The target was a YCII-related domain-containing protein from the Terrabacteria group.

Target sequence: MQHIRNPRCFLVYALAPEGGSPAEANRLLNAYVADERRGLAVFHDHFIGRPGGVAIFFAETAEQRAAIADLGPLEGWHVEIRPLIYSRSPAGFDEQTAYTLRAYRNADWEKLRVEQRPRYGDPAREAETAEEDVGE

Starting minibinder sequence: GLREFENFISTEDYDIYGYIVRNEDGEFSDEELVEVIEYFAERAEELAEESDEDEEEYSVFFYMEDMPILIIMKRKR

A model of the two together, with the target as the first chain:
Amino acid sequence: MQHIRNPRCFLVYALAPEGGSPAEANRLLNAYVADERRGLAVFHDHFIGRPGGVAIFFAETAEQRAAIADLGPLEGWHVEIRPLIYSRSPAGFDEQTAYTLRAYRNADWEKLRVEQRPRYGDPAREAETAEEDVGE
Amino acid sequence: GLREFENFISTEDYDIYGYIVRNEDGEFSDEELVEVIEYFAERAEELAEESDEDEEEYSVFFYMEDMPILIIMKRKR
């Protein structure tokens, strides 16, 4: 079950197989994006240095979301599909960060941010940093 | 070291902001990744402060091997 309830907006990240023509890869991505079964394509763009690109879809029905998952012209590509969340919420950003780190790095965001939190702006952490910096 | 890139694309319906960080030395350490996430959080907060209260804003933090990407999409009114 996804941690984002009722997502309506999705990012598709897609990389073409190596050894193919960039022009052909661009055509295939354009064909994938152009199919209206996938909802409203609100944005897409092509990478310059690697064949592939990014697309963003607004998809309100289960059928549209299933169509986004149906690779079609992108069969054989490396494709990652992620829901977008409402970004004006600090809790939403933390939730997205936790999801992304677990999905891609198998990392626990809650543990990671406690262990690696920058020390400035936290008096206890800043005191620890200052002691280390003064050490001769 | 870490290198930040910013991109902006405007369509009829959306303004889209891209924030990309690469580590030219290879994979990100845990410490570096936290720094990138804080950078992304700062960018998202700045854009939210610039937005009208009714403007919808959508984002994704997307991590690939050596190129974390934040995309923020604001719906035009």

All structures and outcomes here were predicted by computation, not measured, and real binding may differ.

## Round 1

The starting design was the first template, the design to beat. It received alanine in place of Ile37, in the helix, and phenylalanine in place of Tyr63, in the third strand. Ile37 had touched target Phe93, Thr97, Leu101 and Trp109, while Tyr63 lay against target Tyr104 and hydrogen-bonded to Arg105.

The short version for this pair: likely worse binding. The variant could not be placed reliably on the target. Losing both hydrophobic bulk and a hydroxyl may have been costly in this sequence background, and the template stayed unchanged.

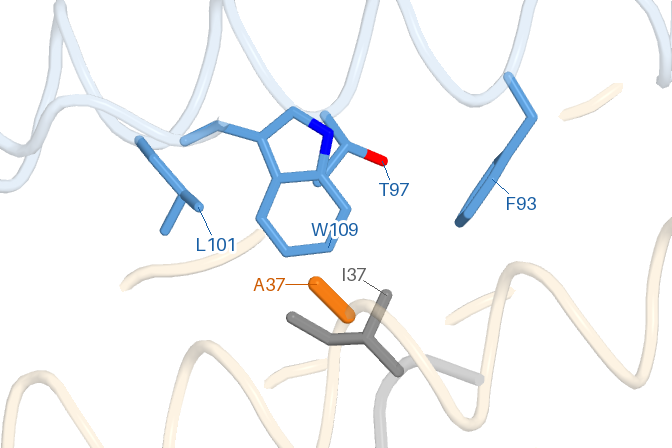
Alanine in place of binder Ile37, with the old side chain gray, the new one orange, and target Phe93, Thr97, Leu101 and Trp109 blue. The close-ups each come from a single predicted structure, whose polar contacts are dashed; the text goes by what most predictions agree on, which may be fewer bonds.

## Round 2

This round put glutamine in place of Ile16, tryptophan in place of Leu33, aspartate in place of Glu57 and tyrosine in place of Phe62. On the target, Ile16 had met Phe43; Leu33, Leu101 and Arg105; Glu57, Ser87 and Arg88; and Phe62, Leu11, Tyr13, Arg82 and Tyr104.

Carrying these mutations, the binder was predicted to attach less firmly, and its position was uncertain. Added polarity at the hydrophobic contacts of positions 16 and 62 was one possible cause.

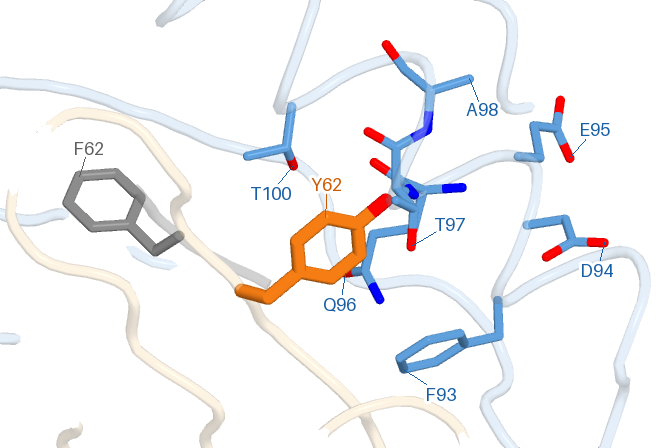
Tyrosine in place of binder Phe62, overlaid on the template's pose, with target Phe93, Gln96, Thr97 and Thr100.

## Round 3

The binder received arginine in place of Ile16, lysine in place of Glu55, serine in place of Tyr63 and alanine in place of Met64. Ile16, in the second strand, had touched target Phe43, and loop residue Glu55 grazed target Tyr86 and Arg88. Tyr63 met target Tyr104 and Arg105, and Met64 met target Tyr13.

For this binder, the set was expected to hinder binding. No dependable complex emerged, perhaps because two shortened side chains left less surface for the target's tyrosine rings.

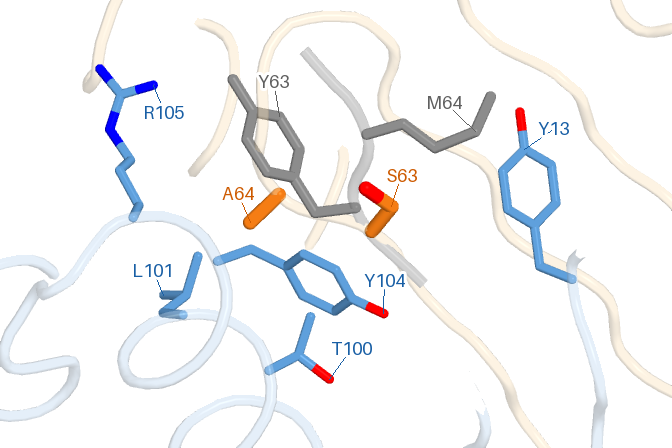
Serine and alanine in place of binder Tyr63 and Met64, overlaid on the template's pose, with target Tyr13, Tyr104 and Arg105.

## Round 4

The mutations were tyrosine in place of Asp30, glutamate in place of Asp52, methionine in place of Phe62 and glutamine in place of Met64. Asp30, in the helix, had formed a salt bridge with target Arg105, and Asp52 brushed target Arg88. Phe62 and Met64 shared target Tyr13.

With these swapped in, the design ended up a weaker binder in the prediction. Its contacts could not be assigned, but trading a ring and a nonpolar chain for a flexible chain and an amide may have loosened the packing.

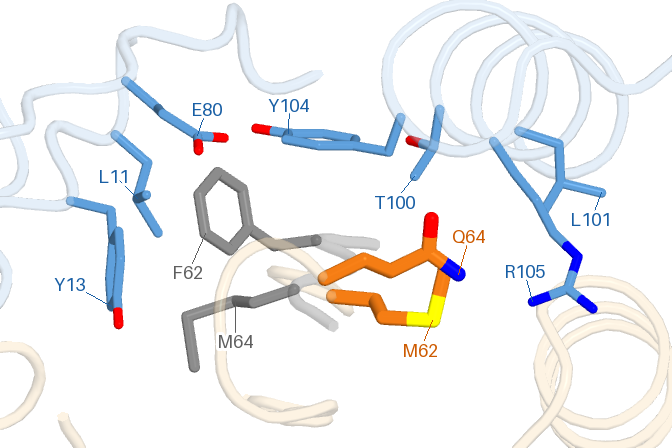
Methionine and glutamine in place of binder Phe62 and Met64, overlaid on the template's pose, with target Leu11, Tyr13 and Tyr104.

## Round 5

The third strand took phenylalanine in place of Tyr63 and leucine in place of Met64. The tyrosine had engaged target Tyr104 and Arg105, and the methionine target Tyr13.

In short, binding was likely worse, with no trustworthy arrangement of the two chains. Both mutations were conservative, although branched leucine may have adapted to an aromatic face less readily than methionine. The starting design remained the template.

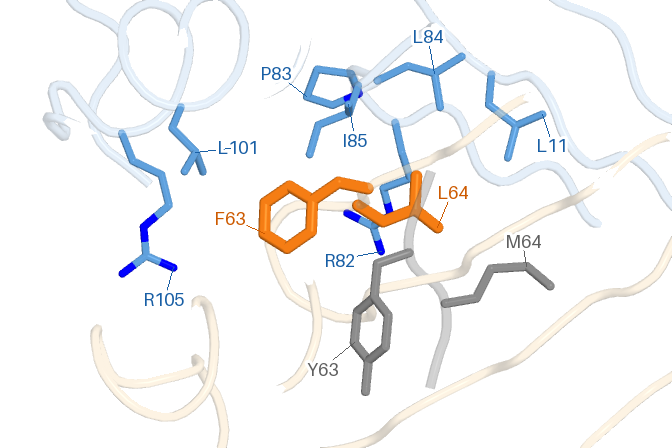
Phenylalanine and leucine in place of binder Tyr63 and Met64, with target Leu11, Arg82, Leu101 and Arg105.

## Round 6

Next came tyrosine in place of Phe28, lysine in place of Glu38, threonine in place of Ser51 and methionine in place of Tyr58. Phe28 had made a backbone hydrogen bond to target Arg105, Glu38 had no consistent partner, and Ser51 skimmed target Arg88. Tyr58 hydrogen-bonded to target Arg8 and rested against Cys9 and Leu84.

Carrying this set, the binder was expected to hold less firmly, and its placement was unresolved. Losing Tyr58 was a plausible cause, since methionine offers neither ring nor hydroxyl.

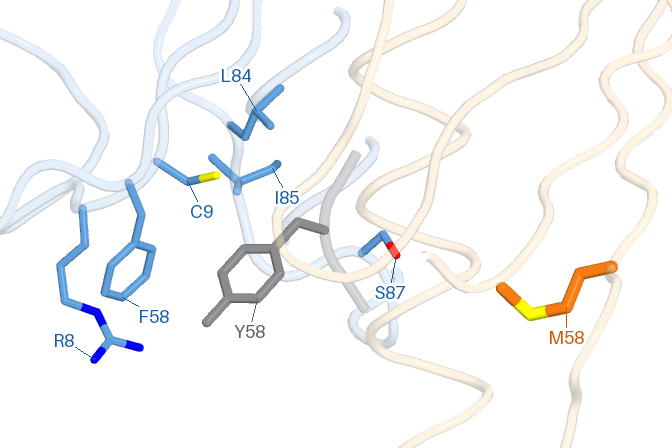
Methionine in place of binder Tyr58, overlaid on the template's pose, with target Arg8, Cys9, Phe58 and Leu84.

## Round 7

This variant had tyrosine in place of Phe40 and phenylalanine in place of Tyr63. Phe40 had reached from the helix to target Phe93, while Tyr63 met target Tyr104 and Arg105.

For this binder, the pair was predicted to hinder binding. The modelled complex was too uncertain to show why, although a new hydroxyl beside target Phe93 could have been costly to bury.

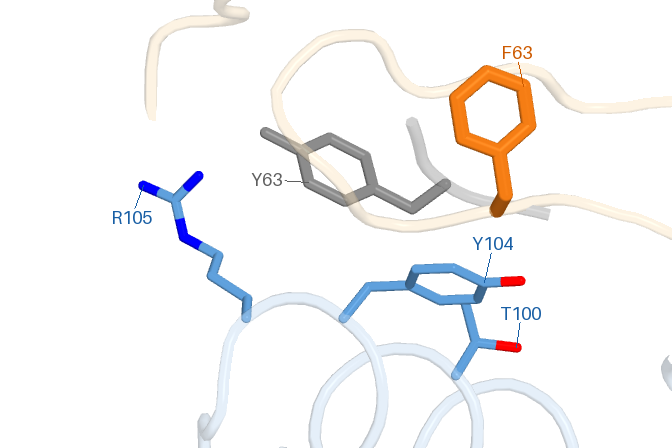
Phenylalanine in place of binder Tyr63, overlaid on the template's pose, with target Thr100, Tyr104 and Arg105.

## Round 8

The third strand received tryptophan in place of both Glu56 and Phe62. Glu56 had leaned on target Tyr86, and Phe62 sat among target Leu11, Tyr13, Arg82 and Tyr104.

Swapping in the tryptophans left a binder computed to be weaker, without a well-defined docking position. The larger indole ring may have overfilled the space that phenylalanine occupied.

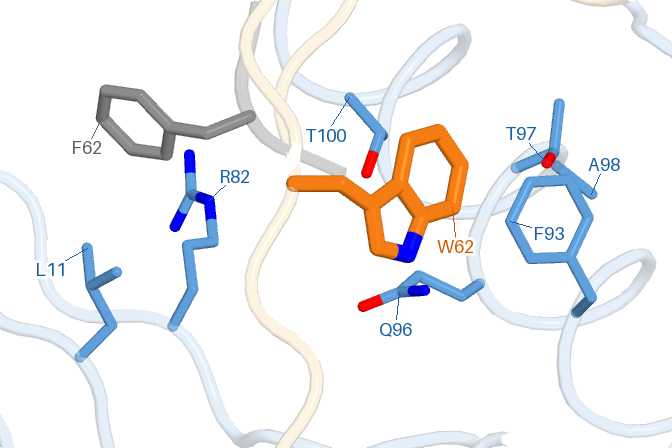
Tryptophan in place of binder Phe62, overlaid on the template's pose, with target Leu11, Arg82, Gln96 and Thr100.

## Round 9

This round put tyrosine in place of Phe8, lysine in place of Ala41, aspartate in place of Glu57 and threonine in place of Ser59. Phe8 had lacked a regular partner, and Ala41 faced target Phe93. Glu57 paired backbone to backbone with target Ser87, and Ser59 hydrogen-bonded to target Gln96.

The short version: likely worse binding. No reliable contacts could be read, but a long, charged lysine seemed poorly suited to alanine's spot against an aromatic ring.

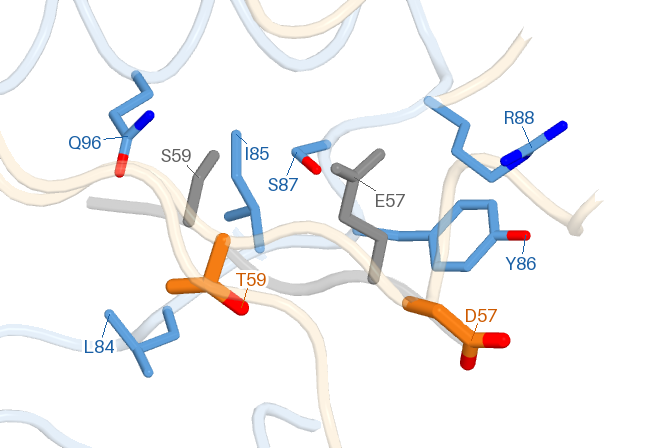
Threonine and aspartate in place of binder Ser59 and Glu57, overlaid on the template's pose, with target Ser87, Arg88 and Gln96.

## Round 10

The starting design, still the template, took aspartate in place of Ser51, serine in place of Glu57, leucine in place of Phe62 and isoleucine in place of Tyr63. Ser51 and Glu57 had bordered target Arg88, and both aromatic residues touched target Tyr104.

So altered, the binder was predicted to attach less firmly and found no convincing seat. Smaller aliphatic side chains may not have reproduced the broad packing of the adjacent rings.

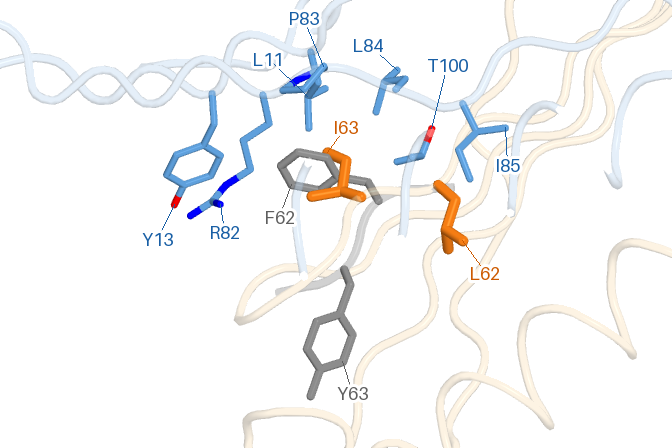
Leucine and isoleucine in place of binder Phe62 and Tyr63, with target Leu11, Tyr13, Arg82 and Thr100.

## Round 11

The mutations were proline in place of Ile9, in the first strand, and alanine in place of Glu56. These residues had touched target Phe43 and Tyr86, respectively.

In the model, the pair hindered binding and left the binder's position in doubt. Proline lacks a backbone amide hydrogen and may have distorted the strand, though the alanine could also have contributed.

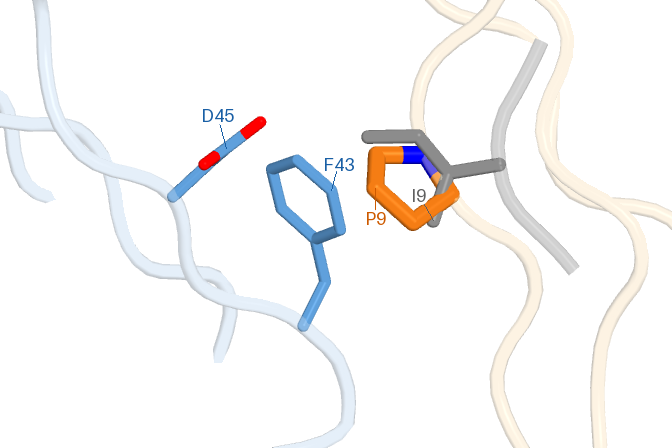
Proline in place of binder Ile9, with target Phe43 and Asp45.

## Round 12

The binder received tryptophan in place of both Ser29 and Asp30, and valine in place of both Glu56 and Phe62. Ser29 had grazed target Arg105, the salt-bridge partner of Asp30. Glu56 met target Tyr86, and Phe62 occupied the site around target Leu11 and Tyr13.

With these swapped in, the design came out a weaker binder by prediction. Its geometry was unsettled, but valine was plausibly too short to stand in for the ring at position 62.

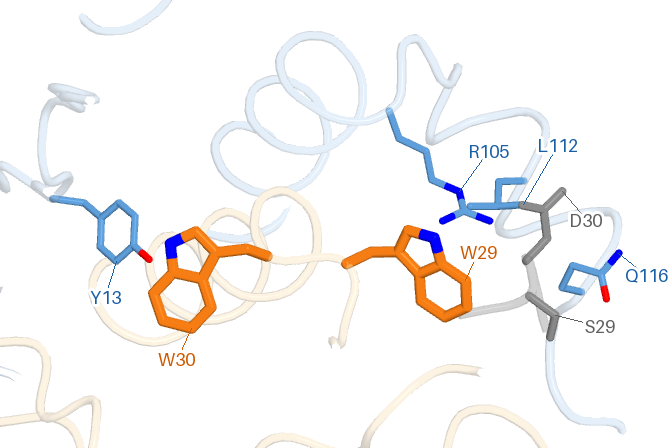
Tryptophan in place of binder Ser29 and Asp30, overlaid on the template's pose, with target Arg105, Leu112 and Gln116.

## Round 13

The third strand took leucine in place of both Ser59 and Phe62. Ser59 had hydrogen-bonded to target Gln96, and Phe62 contacted target Leu11, Tyr13, Arg82 and Tyr104.

In brief, the leucines likely worsened binding, and no clear complex was obtained. Leucine's side chain can neither hydrogen-bond nor present a flat aromatic face, and either limitation might have mattered.

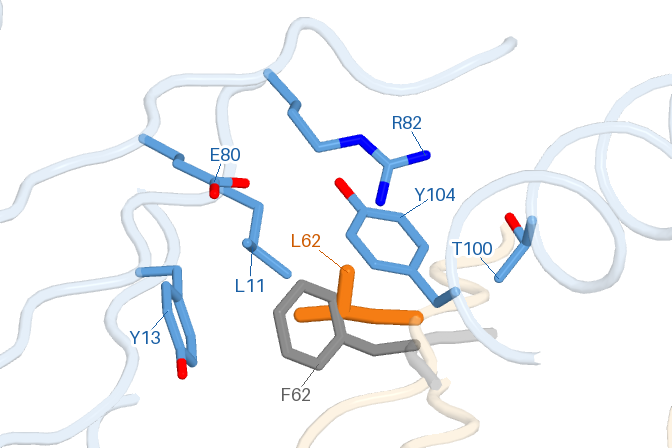
Leucine in place of binder Phe62, with target Leu11, Tyr13, Arg82 and Tyr104.

## Round 14

The starting design received alanine in place of Ile37 and phenylalanine in place of Tyr14, Glu57 and Tyr63. Tyr14, in the second strand, had touched target Val42, and Ile37 target Phe93, Thr97, Leu101 and Trp109. Glu57 had engaged target Ser87 and Arg88, and Tyr63 target Tyr104 and Arg105.

Carrying these mutations, the binder was predicted to attach far more firmly, and it became the template.

Phe14 now reached target Phe58 as well as Val42, and Phe63 nestled among target Thr100, Leu101, Tyr104 and Arg105. Ala37 kept only target Trp109, while Phe57 lay against target Arg88 without the backbone bond to Ser87. Binder Val34, Ala44 and Val60 gained target Trp109, Phe93 and Arg82, respectively. Binder positions 28, 30 and 63 all lost their polar links to target Arg105, which suggested that better nonpolar packing outweighed them.

The mutations at 37 and 63 had lowered predicted binding in round 1. Adding Phe14 and Phe57 therefore made the difference, although their separate shares were unknown.

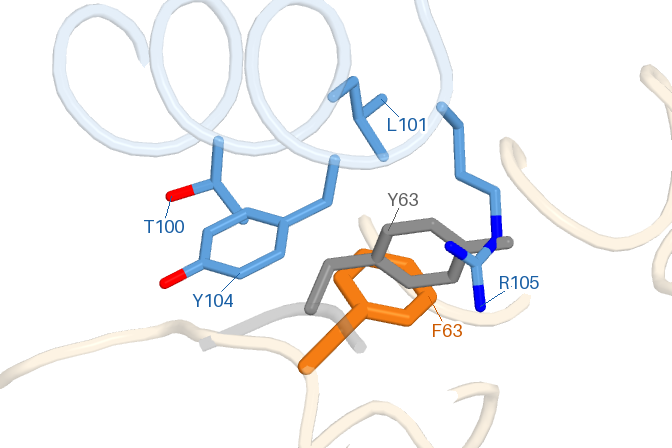
Phenylalanine in place of binder Tyr63, with target Thr100, Leu101, Tyr104 and Arg105.

## Round 15

The new template took serine in place of Val34 and valine in place of Tyr58. Val34, in the helix, had touched target Trp109, Leu112 and Gln116. Tyr58 lay among target Cys9, Phe58, Leu84 and Tyr86.

For this binder, the pair was expected to hinder binding severely, and it was discarded. The variant could not be positioned with confidence, possibly because two separate patches lost nonpolar surface at once.

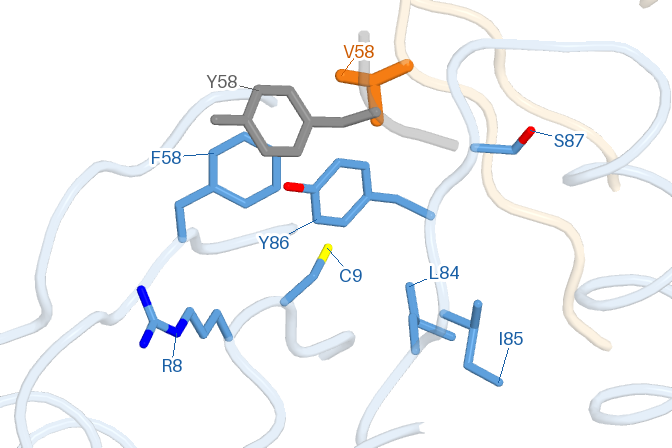
Valine in place of binder Tyr58, with target Cys9, Phe58, Leu84 and Tyr86.

## Round 16

This round put leucine in place of Glu65 and phenylalanine in place of Ile72. Loop residue Glu65 had made a salt bridge with target Arg50 and a backbone hydrogen bond to Arg105. Ile72, in the fourth strand, had no persistent target contact.

With both swapped in, the design ended up a stronger binder in the prediction and became the template.

Leu65 pressed against target Phe47 and Arg50 and made a backbone hydrogen bond to Tyr13, whereas Phe72 only brushed target Ser87. Binder Phe62 regained target Tyr13, while target Gln96 lost its hydrogen bond with binder Ser59 and its packing with binder Phe61. Leucine's hydrophobic contact seemed the likelier source of the gain, but Phe72 might have helped within the binder's fold.

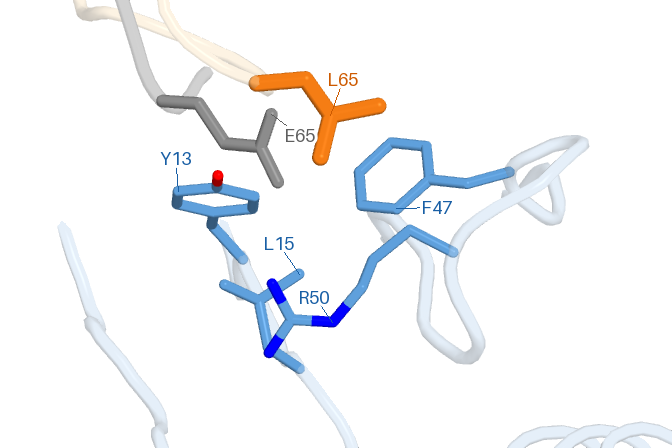
Leucine in place of binder Glu65, with target Tyr13, Leu15, Phe47 and Arg50.

## Round 17

The mutations were valine in place of Phe14 and leucine in place of Ser51. Phe14 had spanned target Val42 and Phe58, and loop residue Ser51 lightly touched target Arg88.

The short version for this pair: likely much worse binding, so the template stood. Neither new residue held a lasting contact, and the binder shifted. Ile9 and Ile16 left target Phe43, and Asp52 lost its backbone bond to target Arg88, although the third strand gained contacts along target Ser87 to Ser89. The Phe14 ring may thus have anchored its side of the sheet.

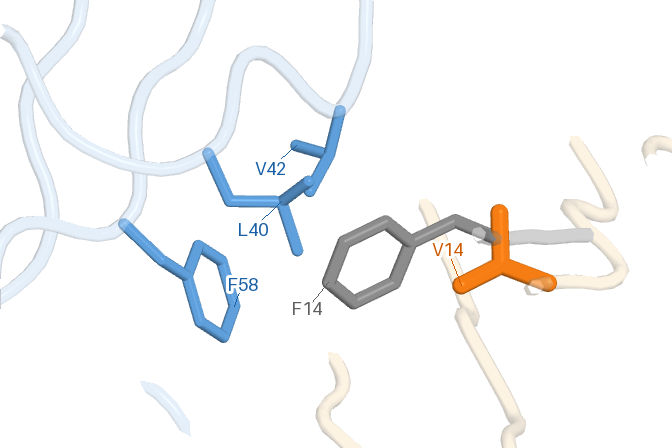
Valine in place of binder Phe14, with target Leu40, Val42 and Phe58.

## Round 18

Next came leucine in place of Glu56 and phenylalanine in place of Met73. In this template Glu56 only skimmed target Arg8, while Met73 extended from the fourth strand to target Cys9, Val42, Ile56 and Leu84.

Carrying the pair, the binder was computed to attach far less firmly, and neither mutation was kept. No reliable structure resulted, but a rigid ring may not have fitted where flexible methionine did.

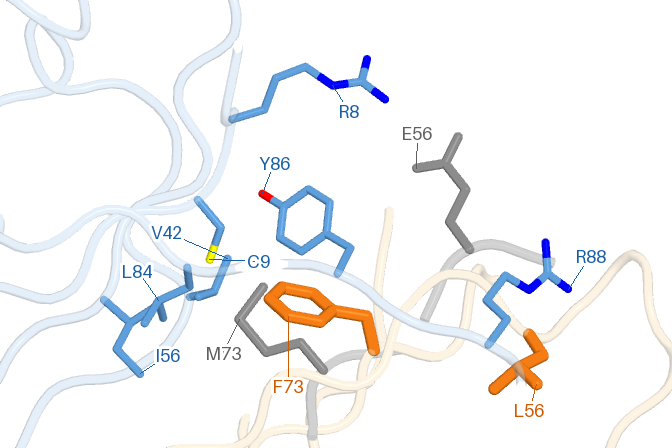
Phenylalanine and leucine in place of binder Met73 and Glu56, with target Arg8, Cys9, Val42, Ile56 and Leu84.

## Round 19

The binder received leucine in place of Asp13 and tryptophan in place of Phe62. Loop residue Asp13 had grazed target Leu40, and Phe62 lay among target Leu11, Tyr13 and Tyr104.

For this binder, the mutations were predicted to hinder binding greatly, and they were dropped. The binding geometry was uncertain, though tryptophan may again have been too large for the site.

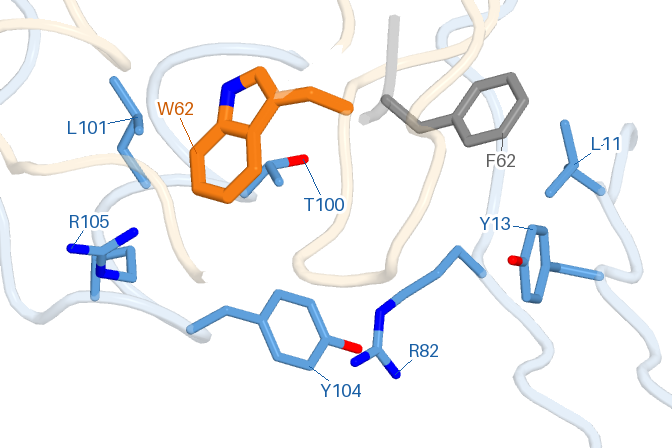
Tryptophan in place of binder Phe62, with target Leu11, Tyr13 and Tyr104.

## What the predictions favored

The best design was the round 16 template, predicted to bind far better than the start. It carried Phe14, Ala37, Phe57 and Phe63 from round 14, plus Leu65 and Phe72.

Final sequence: GLREFENFISTEDFDIYGYIVRNEDGEFSDEELVEVAEYFAERAEELAEESDEDEEFYSVFFFMLDMPILIFMKRKR

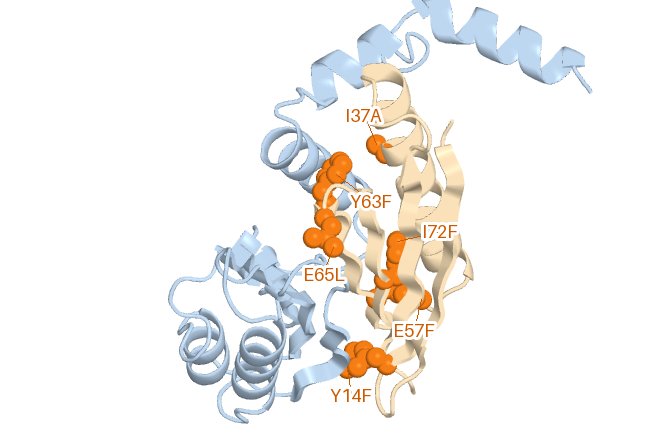
The whole final complex, with the target pale blue, the binder pale orange and the side chains that differ from the start as orange spheres.

Because no mutation was tested alone, the preferences at individual positions remained inferences. The predictions favored a largely hydrophobic interface centered on the binder's third strand, where Ser59 made a backbone hydrogen bond with target Ile85, and Phe61 did so with target Arg82, Gln96 and Thr100. Aromatic rings suited binder position 58, against target Cys9, Phe58 and Leu84; position 62, against target Leu11, Tyr13 and Tyr104; and positions 61 and 63, against target Thr100 and Leu101. Nonpolar Met64 and Leu65 extended this surface to target Phe47.

Elsewhere in the binder's sheet, the favored design had phenylalanine at 14 and flexible methionine at 73 around target Val42, with isoleucines at 9 and 16 on target Phe43. Its helix offered Val34 and Ala37 to target Trp109, and Phe40, Ala41 and Ala44 to target Phe93, while Glu38 formed a salt bridge with target Arg117.

The predictions argued against replacing binder Phe62, since every variant with tyrosine, methionine, tryptophan, leucine or valine there fared worse. They also disfavored combinations that removed the ring at 14 or 58, made 16, 34 or 41 polar, put proline at 9 or placed a ring at 73. They allowed the salt bridges at binder positions 30 and 65 to be given up where close nonpolar packing was gained.